User: Which surface of the target, a DUF2493 domain-containing protein, does this 74-residue minibinder cover?

Target: MRTIIAGSRNFNDYELLCAVIESCPWEITTIVSGKARGADSLGEKYAKDNDIPVDEFPANWNLHGKGAGPIRNQQMAENAEALIVLWDGISTGTKDMISRARKSNLKIMIYIYTTGKLVFN

Starting binder: EVEFDAREFFLKALKKFLERTGLLPYSEELGKAMFDSMSEEEQVRFAVKAYNNGNTDSSEVREELREILRKFLQ

The two are predicted to dock like this:
């Protein structure tokens, strides 16, 4: 499945990200990246370390200004089948990505690393 | 959607395991100590494995709990 790896920009635990990705119950054929810092960047590193192709969706701040993040998140939701999230439970950019993935009926796995909670659909 | 706490899920699974095997008496204190001895990576892997097996009492979950217990008592 084409899988978005997303989460908080401050997330920096590569081994935990690997554990979460490797635990998912579907085969990952492509990693979809929003090109943000934190979880997005570590997802790209996982893809490189495991020879998984990456499809990049950078936000276009010059074209869309403040709306670039949500537009990029919508583009990813339309071009993926699943979402894996490493979330602090607070980040609004991550909340926006989750909301769009739900609306697009993606498979979802969320780990809220500040509480130890898991969310699946 | 399903939401659950990895710690609470582990405690439920461990209680069933110890009740069936009789290896040790279950207590919440034992269960919390065992869970806290695991790395966060191990905690997540267990929770997802138990979820994917559809219950806390599959043979795969029992094998995992047996290994966790072995490491804890070492």
């Amino acid at each position: 499945m084409r899988t978005i790896i997303a989460g908080s920009r401050n997330f920096n635990d590569y081994e935990l990200l690997c554990a979460v990705i490797e635990s998912c119950p579907w085969e990952i054929t492509t990693i979809v990246s929003g090109k943000a810092r934190g979880a997005d960047s570590l997802g790209e590193k996982y893809a490189k370390d495991n020879d998984i192709p990456v499809d990049e969706f950078p936000a276009n701040w010059n074209l869309h200004g403040k709306g670039a993040g949500p537009i990029r998140n919508q583009q990813m939701a339309e071009n993926a089948e699943a979402l894996i999230v490493l979330w602090d439970g607070i980040s609004t950019g991550t909340k926006d990505m989750i909301s769009r993935a739900r609306k697009s009926n993606l498979k979802i796995m969320i780990y809220i690393y500040t509480t130890g909670k898991l969310v699946f659909n | 959607e399903v939401e659950f706490d990895a710690r609470e899920f582990f405690l439920k699974a461990l209680k069933k395991f110890l009740e069936r095997t009789g290896l040790l008496p279950y207590s919440e204190e034992l269960g919390k100590a065992m869970f806290d001895s695991m790395s966060e990576e191990e905690q997540v892997r267990f929770a997802v494995k138990a979820y994917n097996n559809g219950n806390t009492d599959s043979s795969e979950v029992r094998e995992e709990l047996r290994e966790i217990l072995r490491k804890f008592l070492q």

Advisor: It covers a helix and a neighbouring strand edge. The binder's V2, F4 and A6 form backbone hydrogen bonds with target F120, L118 and G116, while its third helix lies across target L16, A19, V20, S23 and Y111. All structures and outcomes here are computed rather than measured. Each step is compared with the working design, the best so far.

User: Would E40->N with Y51->L hurt the binder's grip?

Advisor: Yes, predicted binding is far weaker, so both are dropped. Binder E40 rests against target L16 and hydrogen-bonds to Y111, while binder Y51 meets target F120. The variant cannot be placed reliably on the target, and either substitution could be responsible.

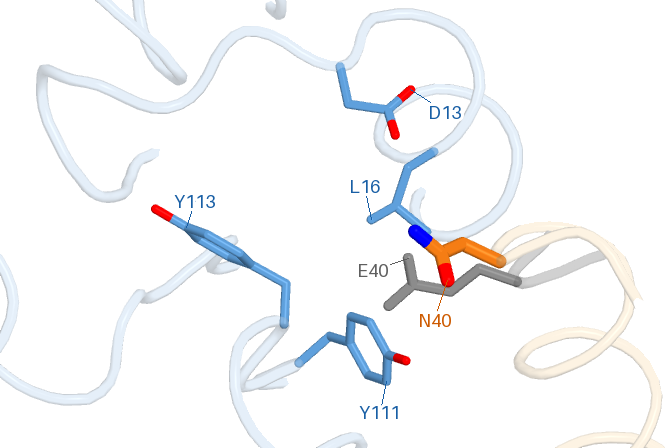
E40->N near target D13, L16, Y111 and Y113, with the old side chain gray, the new one orange and target residues blue. Throughout, dashed lines are the polar contacts of just the one model drawn; the description keeps to bonds found in a majority of the models.

User: Does N52->M tend to improve or spoil binding?

Advisor: It is predicted to improve it, and M52 joins the working design. The asparagine, on the binder's third helix, only grazes target S23 and P25. Methionine settles against target P25 and F120, whose nonpolar rings probably suit its longer, hydrophobic side chain.

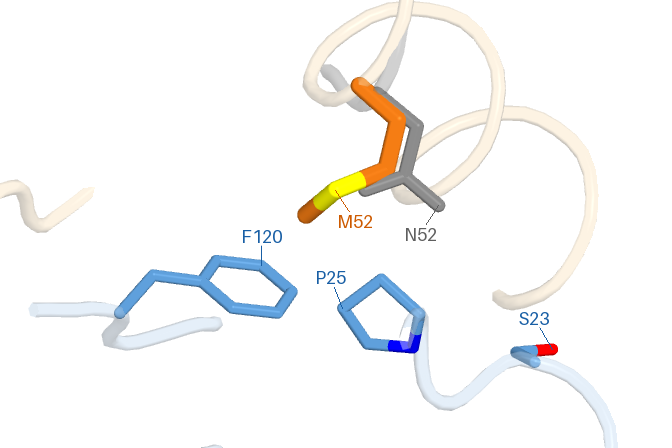
N52->M with target S23, P25 and F120.

User: Is V2->E with E40->D a favourable change?

Advisor: No, it is modelled as strongly unfavourable, with no dependable binding arrangement, and is discarded. Glutamate puts a charge where binder V2 pairs with target F120, and aspartate may be too short to keep the hydrogen bond to target Y111. This step cannot separate those effects.

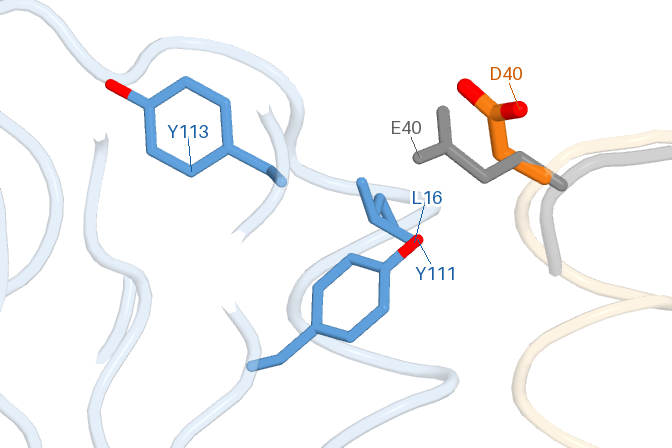
E40->D with target L16, Y111 and Y113.

User: Would you expect V2->L with F4->I to destabilise the complex?

Advisor: Yes, the predicted complex is less stable, so neither is kept. Both binder strand positions retain their backbone hydrogen bonds, and isoleucine touches target L118 and F120 as phenylalanine does. The contacts do not explain the decline.

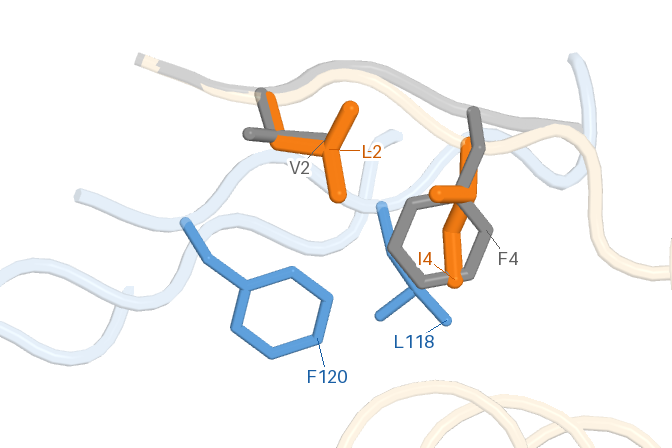
F4->I and V2->L with target L118 and F120.

User: Would R45->F with M52->W loosen the binder's hold?

Advisor: Yes, binding is expected to weaken, and the working design stays. Binder R45 lies on target A19 and forms a salt bridge with E22; phenylalanine trades these for target S23. Tryptophan keeps target P25 and F120 and adds K107. Nearby, binder V48 gains target M109, while binder V44 loses target V20. The lost salt bridge or the added bulk may be the cost.

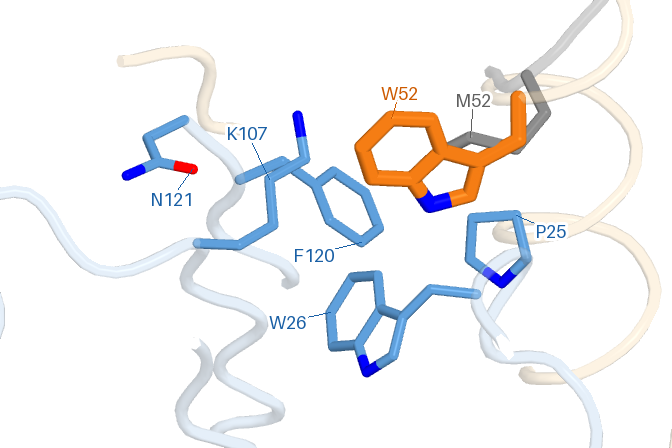
M52->W with target P25, W26, K107, F120 and N121.

User: Does E41->I help binding or spoil it?

Advisor: It spoils predicted binding and is set aside. Binder E41, on the third helix, contacts target E15, L16 and A19, with its charge close to the acidic D13 and E15. Isoleucine keeps that packing without the charge, but binder E1, E3 and V44 lose their packing against target F120, K117 and V20, respectively. Its branched bulk may shift how the binder sits.

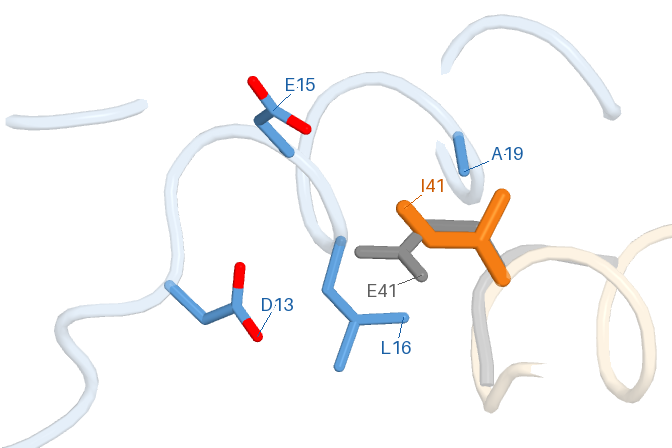
E41->I with target D13, E15, L16 and A19.

User: Could you say whether F4->Y is favourable?

Advisor: It is computed to be very unfavourable, so F4 stays. Tyrosine keeps the backbone bond to target L118 and the contact with F120, but no longer packs against L118. The added hydroxyl probably fits poorly in this hydrophobic spot.

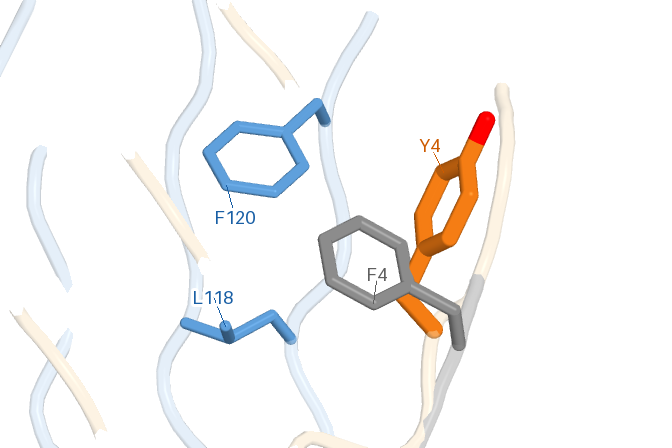
F4->Y with target L118 and F120.

User: Is E1->Q likely to destabilise the complex?

Advisor: Yes, modelled stability falls, and the substitution is dropped. At the binder's N-terminus, E1 forms a salt bridge with target R102 and also touches V119, F120 and N121. Glutamine keeps only target V119 and N121. Since the side chains are similar in size, the charge probably matters.

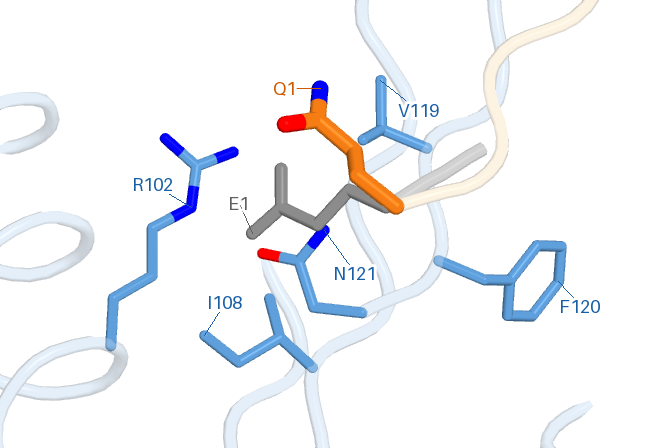
E1->Q with target R102, I108, V119, F120 and N121.

User: Would E41->A hurt the grip?

Advisor: No, it is predicted to improve it, and A41 is carried forward. Alanine touches only target E15, while binder V44 gains target L16. Relief of repulsion from target D13 and E15 probably helps, but isoleucine also removes the charge and fares worse, so small size seems to matter too.

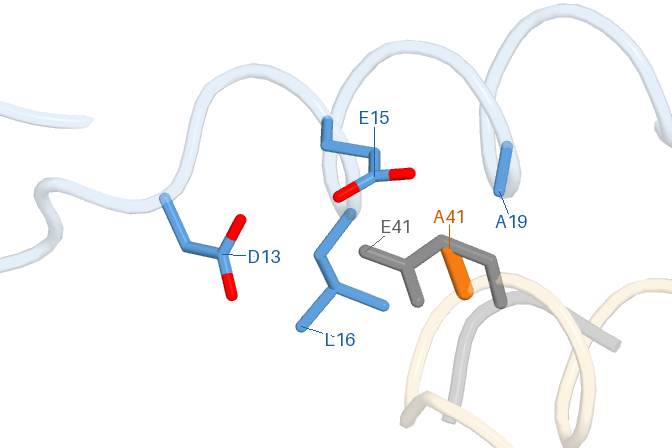
E41->A with target D13, E15, L16 and A19.

User: Does F4->L with A6->V tend to improve or spoil binding?

Advisor: The pair improves predicted binding, and both enter the working design. Leucine stays against target L118 but leaves F120. Valine, in the binder's first helix, adds packing against target G116 and L118, and both backbone bonds persist. Binder V2 now leans on target F120, although binder E1 loses target F120 and N121, and binder V44 loses target V20. Hydrophobic bulk may be better spread along the strand, but neither substitution can be credited alone.

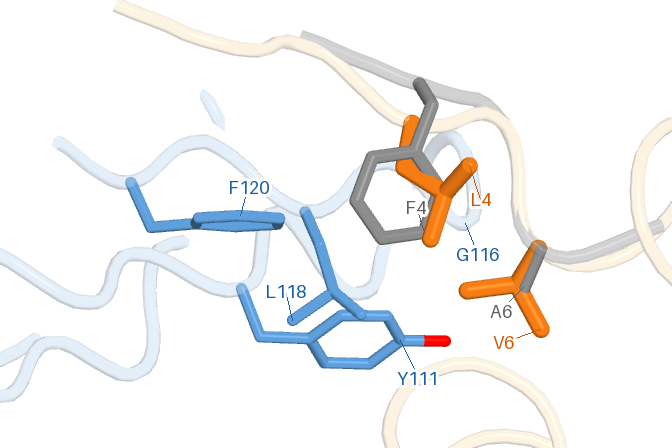
F4->L and A6->V with target Y111, G116, L118 and F120.

User: Is D5->M with R45->L favourable for binding?

Advisor: It is neutral in the predictions and is not adopted. On the binder's strand, methionine lies against target K117, which aspartate only brushes. Leucine keeps target A19 but gives up the salt bridge to E22. A gain and a loss may cancel, or both may be minor.

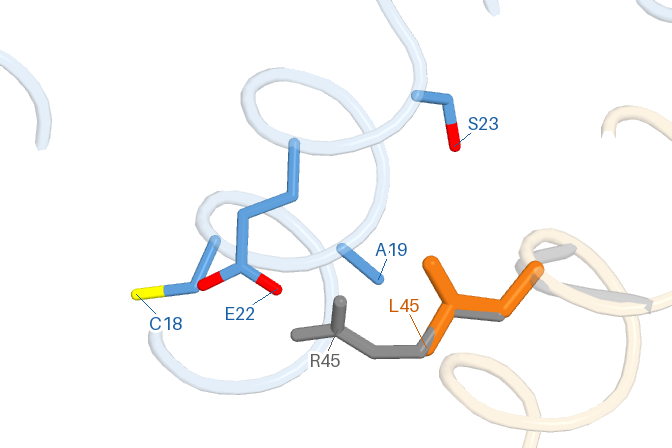
R45->L with target C18, A19, E22 and S23.

User: Would you expect A47->K with Y51->N to destabilise the complex?

Advisor: Yes, the predicted loss is large, with no trustworthy placement of the binder, so both are rejected. Binder A47 just reaches target L118, and binder Y51 rests on target F120. A long, charged side chain and a small polar one probably both suit this hydrophobic patch poorly, though their shares are unknown.

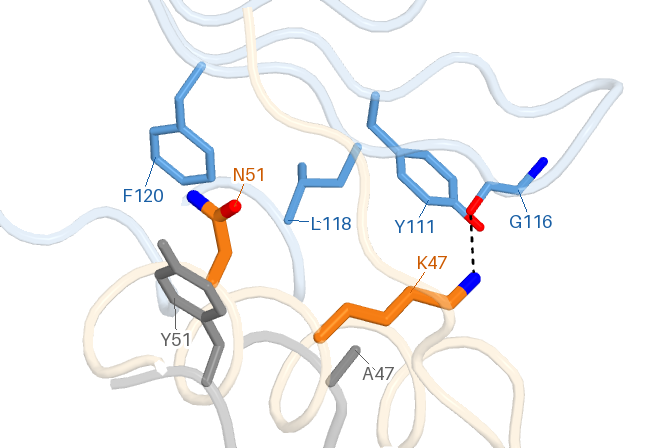
A47->K and Y51->N with target Y111, G116, L118 and F120.

User: Would Y51->W weaken the binder's hold?

Advisor: No, binding is expected to hold steady, and Y51 stays. Tryptophan meets target F120 as tyrosine does, suggesting that either aromatic side chain serves. Binder V44 and M52 pick up target V20 and P25, respectively, without clear benefit.

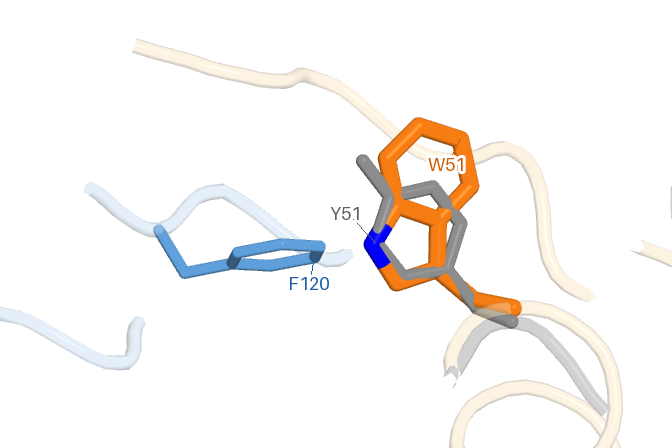
Y51->W with target F120.

User: Does V2->I tend to improve binding or spoil it?

Advisor: Neither, by prediction, so V2 remains. Isoleucine preserves both the backbone bond and the packing with target F120, as suits another beta-branched residue in a strand. Binder E1 gains packing against target R102, to no evident advantage.

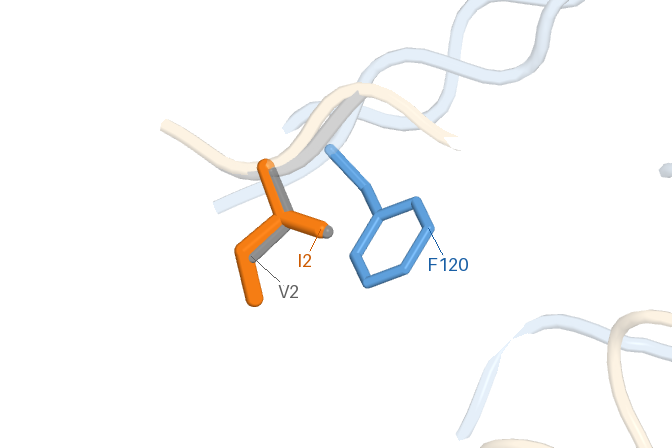
V2->I with target F120.

User: Is V2->T a favourable change?

Advisor: It is modelled as neither favourable nor harmful, and is not kept. Threonine is more polar than valine but similarly shaped, and makes the same contacts with target F120. A strand-friendly shape may count for more here than hydrophobicity.

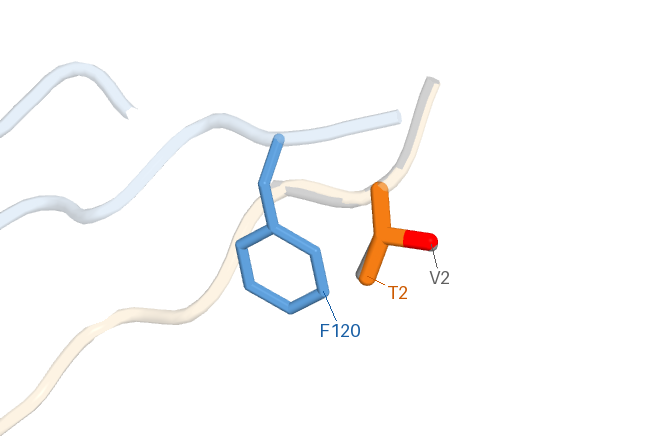
V2->T with target F120.

User: Should D5->E with V6->L destabilise the complex?

Advisor: No, computed stability stays about the same, and the working design stands. Glutamate, like aspartate, hardly engages target G116 and K117. Leucine keeps valine's contacts and extends to target Y111, while binder V44 regains target V20. There seems to be room at binder position 6, but the pair gains nothing from filling it.

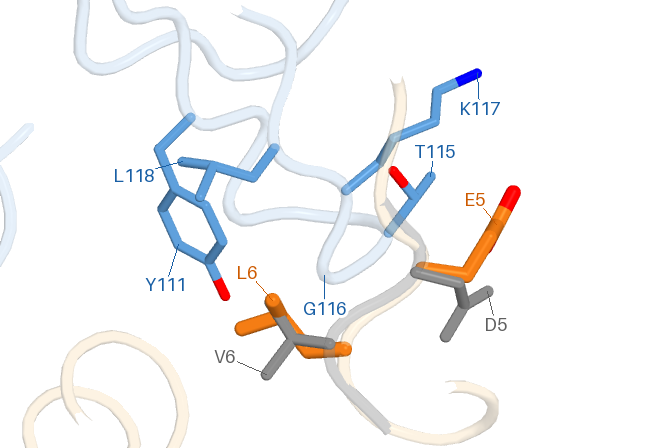
V6->L and D5->E with target Y111, T115, G116, K117 and L118.

User: Would K32->Y with L73->F hurt the grip?

Advisor: No, predicted binding holds steady, and neither is retained. These positions, in the binder's second and fourth helices, make no lasting target contact before or after, which probably explains the result. Binder V44 again picks up target V20.

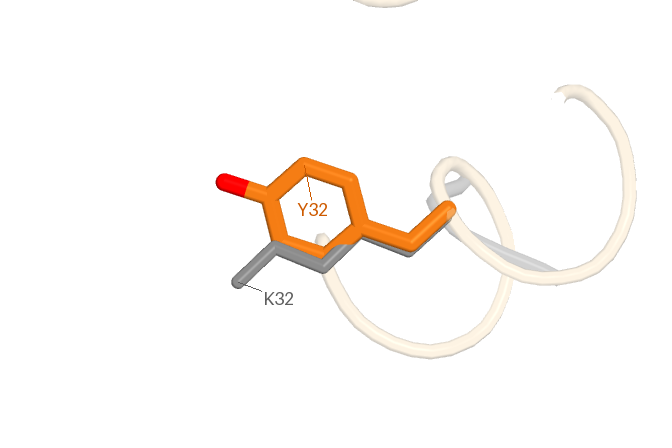
K32->Y, with no target residue near enough to be drawn.

User: Does D5->S tend to improve or spoil binding?

Advisor: It is predicted to do neither, so D5 stays. Serine only skims target G116 and K117, as aspartate does, although binder M52 gains contact with target P25. The side chain at binder position 5 appears to contribute little.

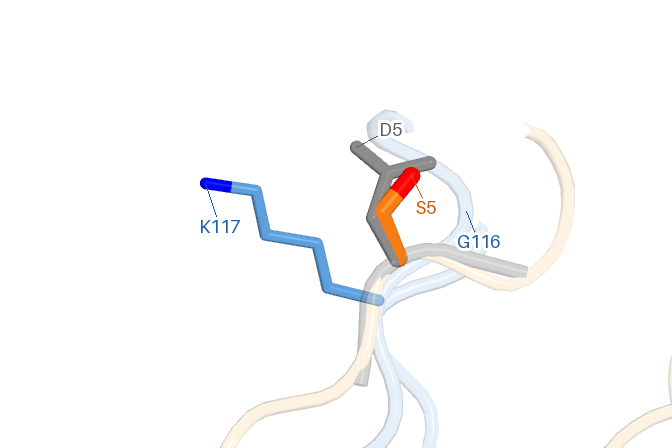
D5->S with target G116 and K117.

User: Which design comes out best overall?

Advisor: The working design carrying F4->L, A6->V, E41->A and N52->M. It is predicted to bind far better than the start, with a confidently modelled interface.

Final binder: EVELDVREFFLKALKKFLERTGLLPYSEELGKAMFDSMSEAEQVRFAVKAYMNGNTDSSEVREELREILRKFLQ

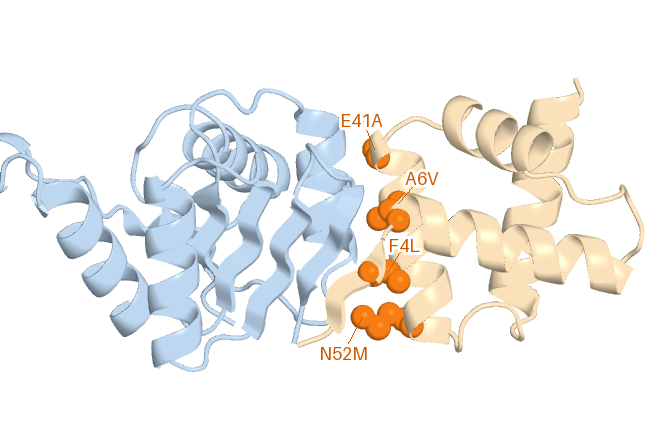
The whole final complex, with the target pale blue, the binder pale orange and the side chains that differ from the start as orange spheres.

User: What does this target want from a binder?

Advisor: The predictions favour backbone pairing from binder positions 2, 4 and 6 to target F120, L118 and G116, backed by side-chain packing. Valine, isoleucine and threonine all serve at position 2, and leucine at 4 does well together with valine at 6. Glutamate at position 1 is preferred to glutamine, probably for its salt bridge to target R102.

On the binder's third helix, they favour a small, uncharged residue at 41, an aromatic at 51 against target F120, and methionine over asparagine at 52, although its packing is not steady in the final model. Binder E40 seems worth keeping for its hydrogen bond to target Y111, but the evidence for needing it, or a ring at 51, comes from paired substitutions. Binder V44 and V48 supply packing but are never varied, and the value of binder R45's salt bridge is unresolved. Position 5 is tolerant.

The predictions argue against tyrosine at binder position 4 and against glutamate or isoleucine at 41. They also disfavour the combinations that shorten E40, remove the ring at 51 or put charge at 2 or 47. Extra contacts alone are a poor guide, since several variants add them with no gain in predicted binding.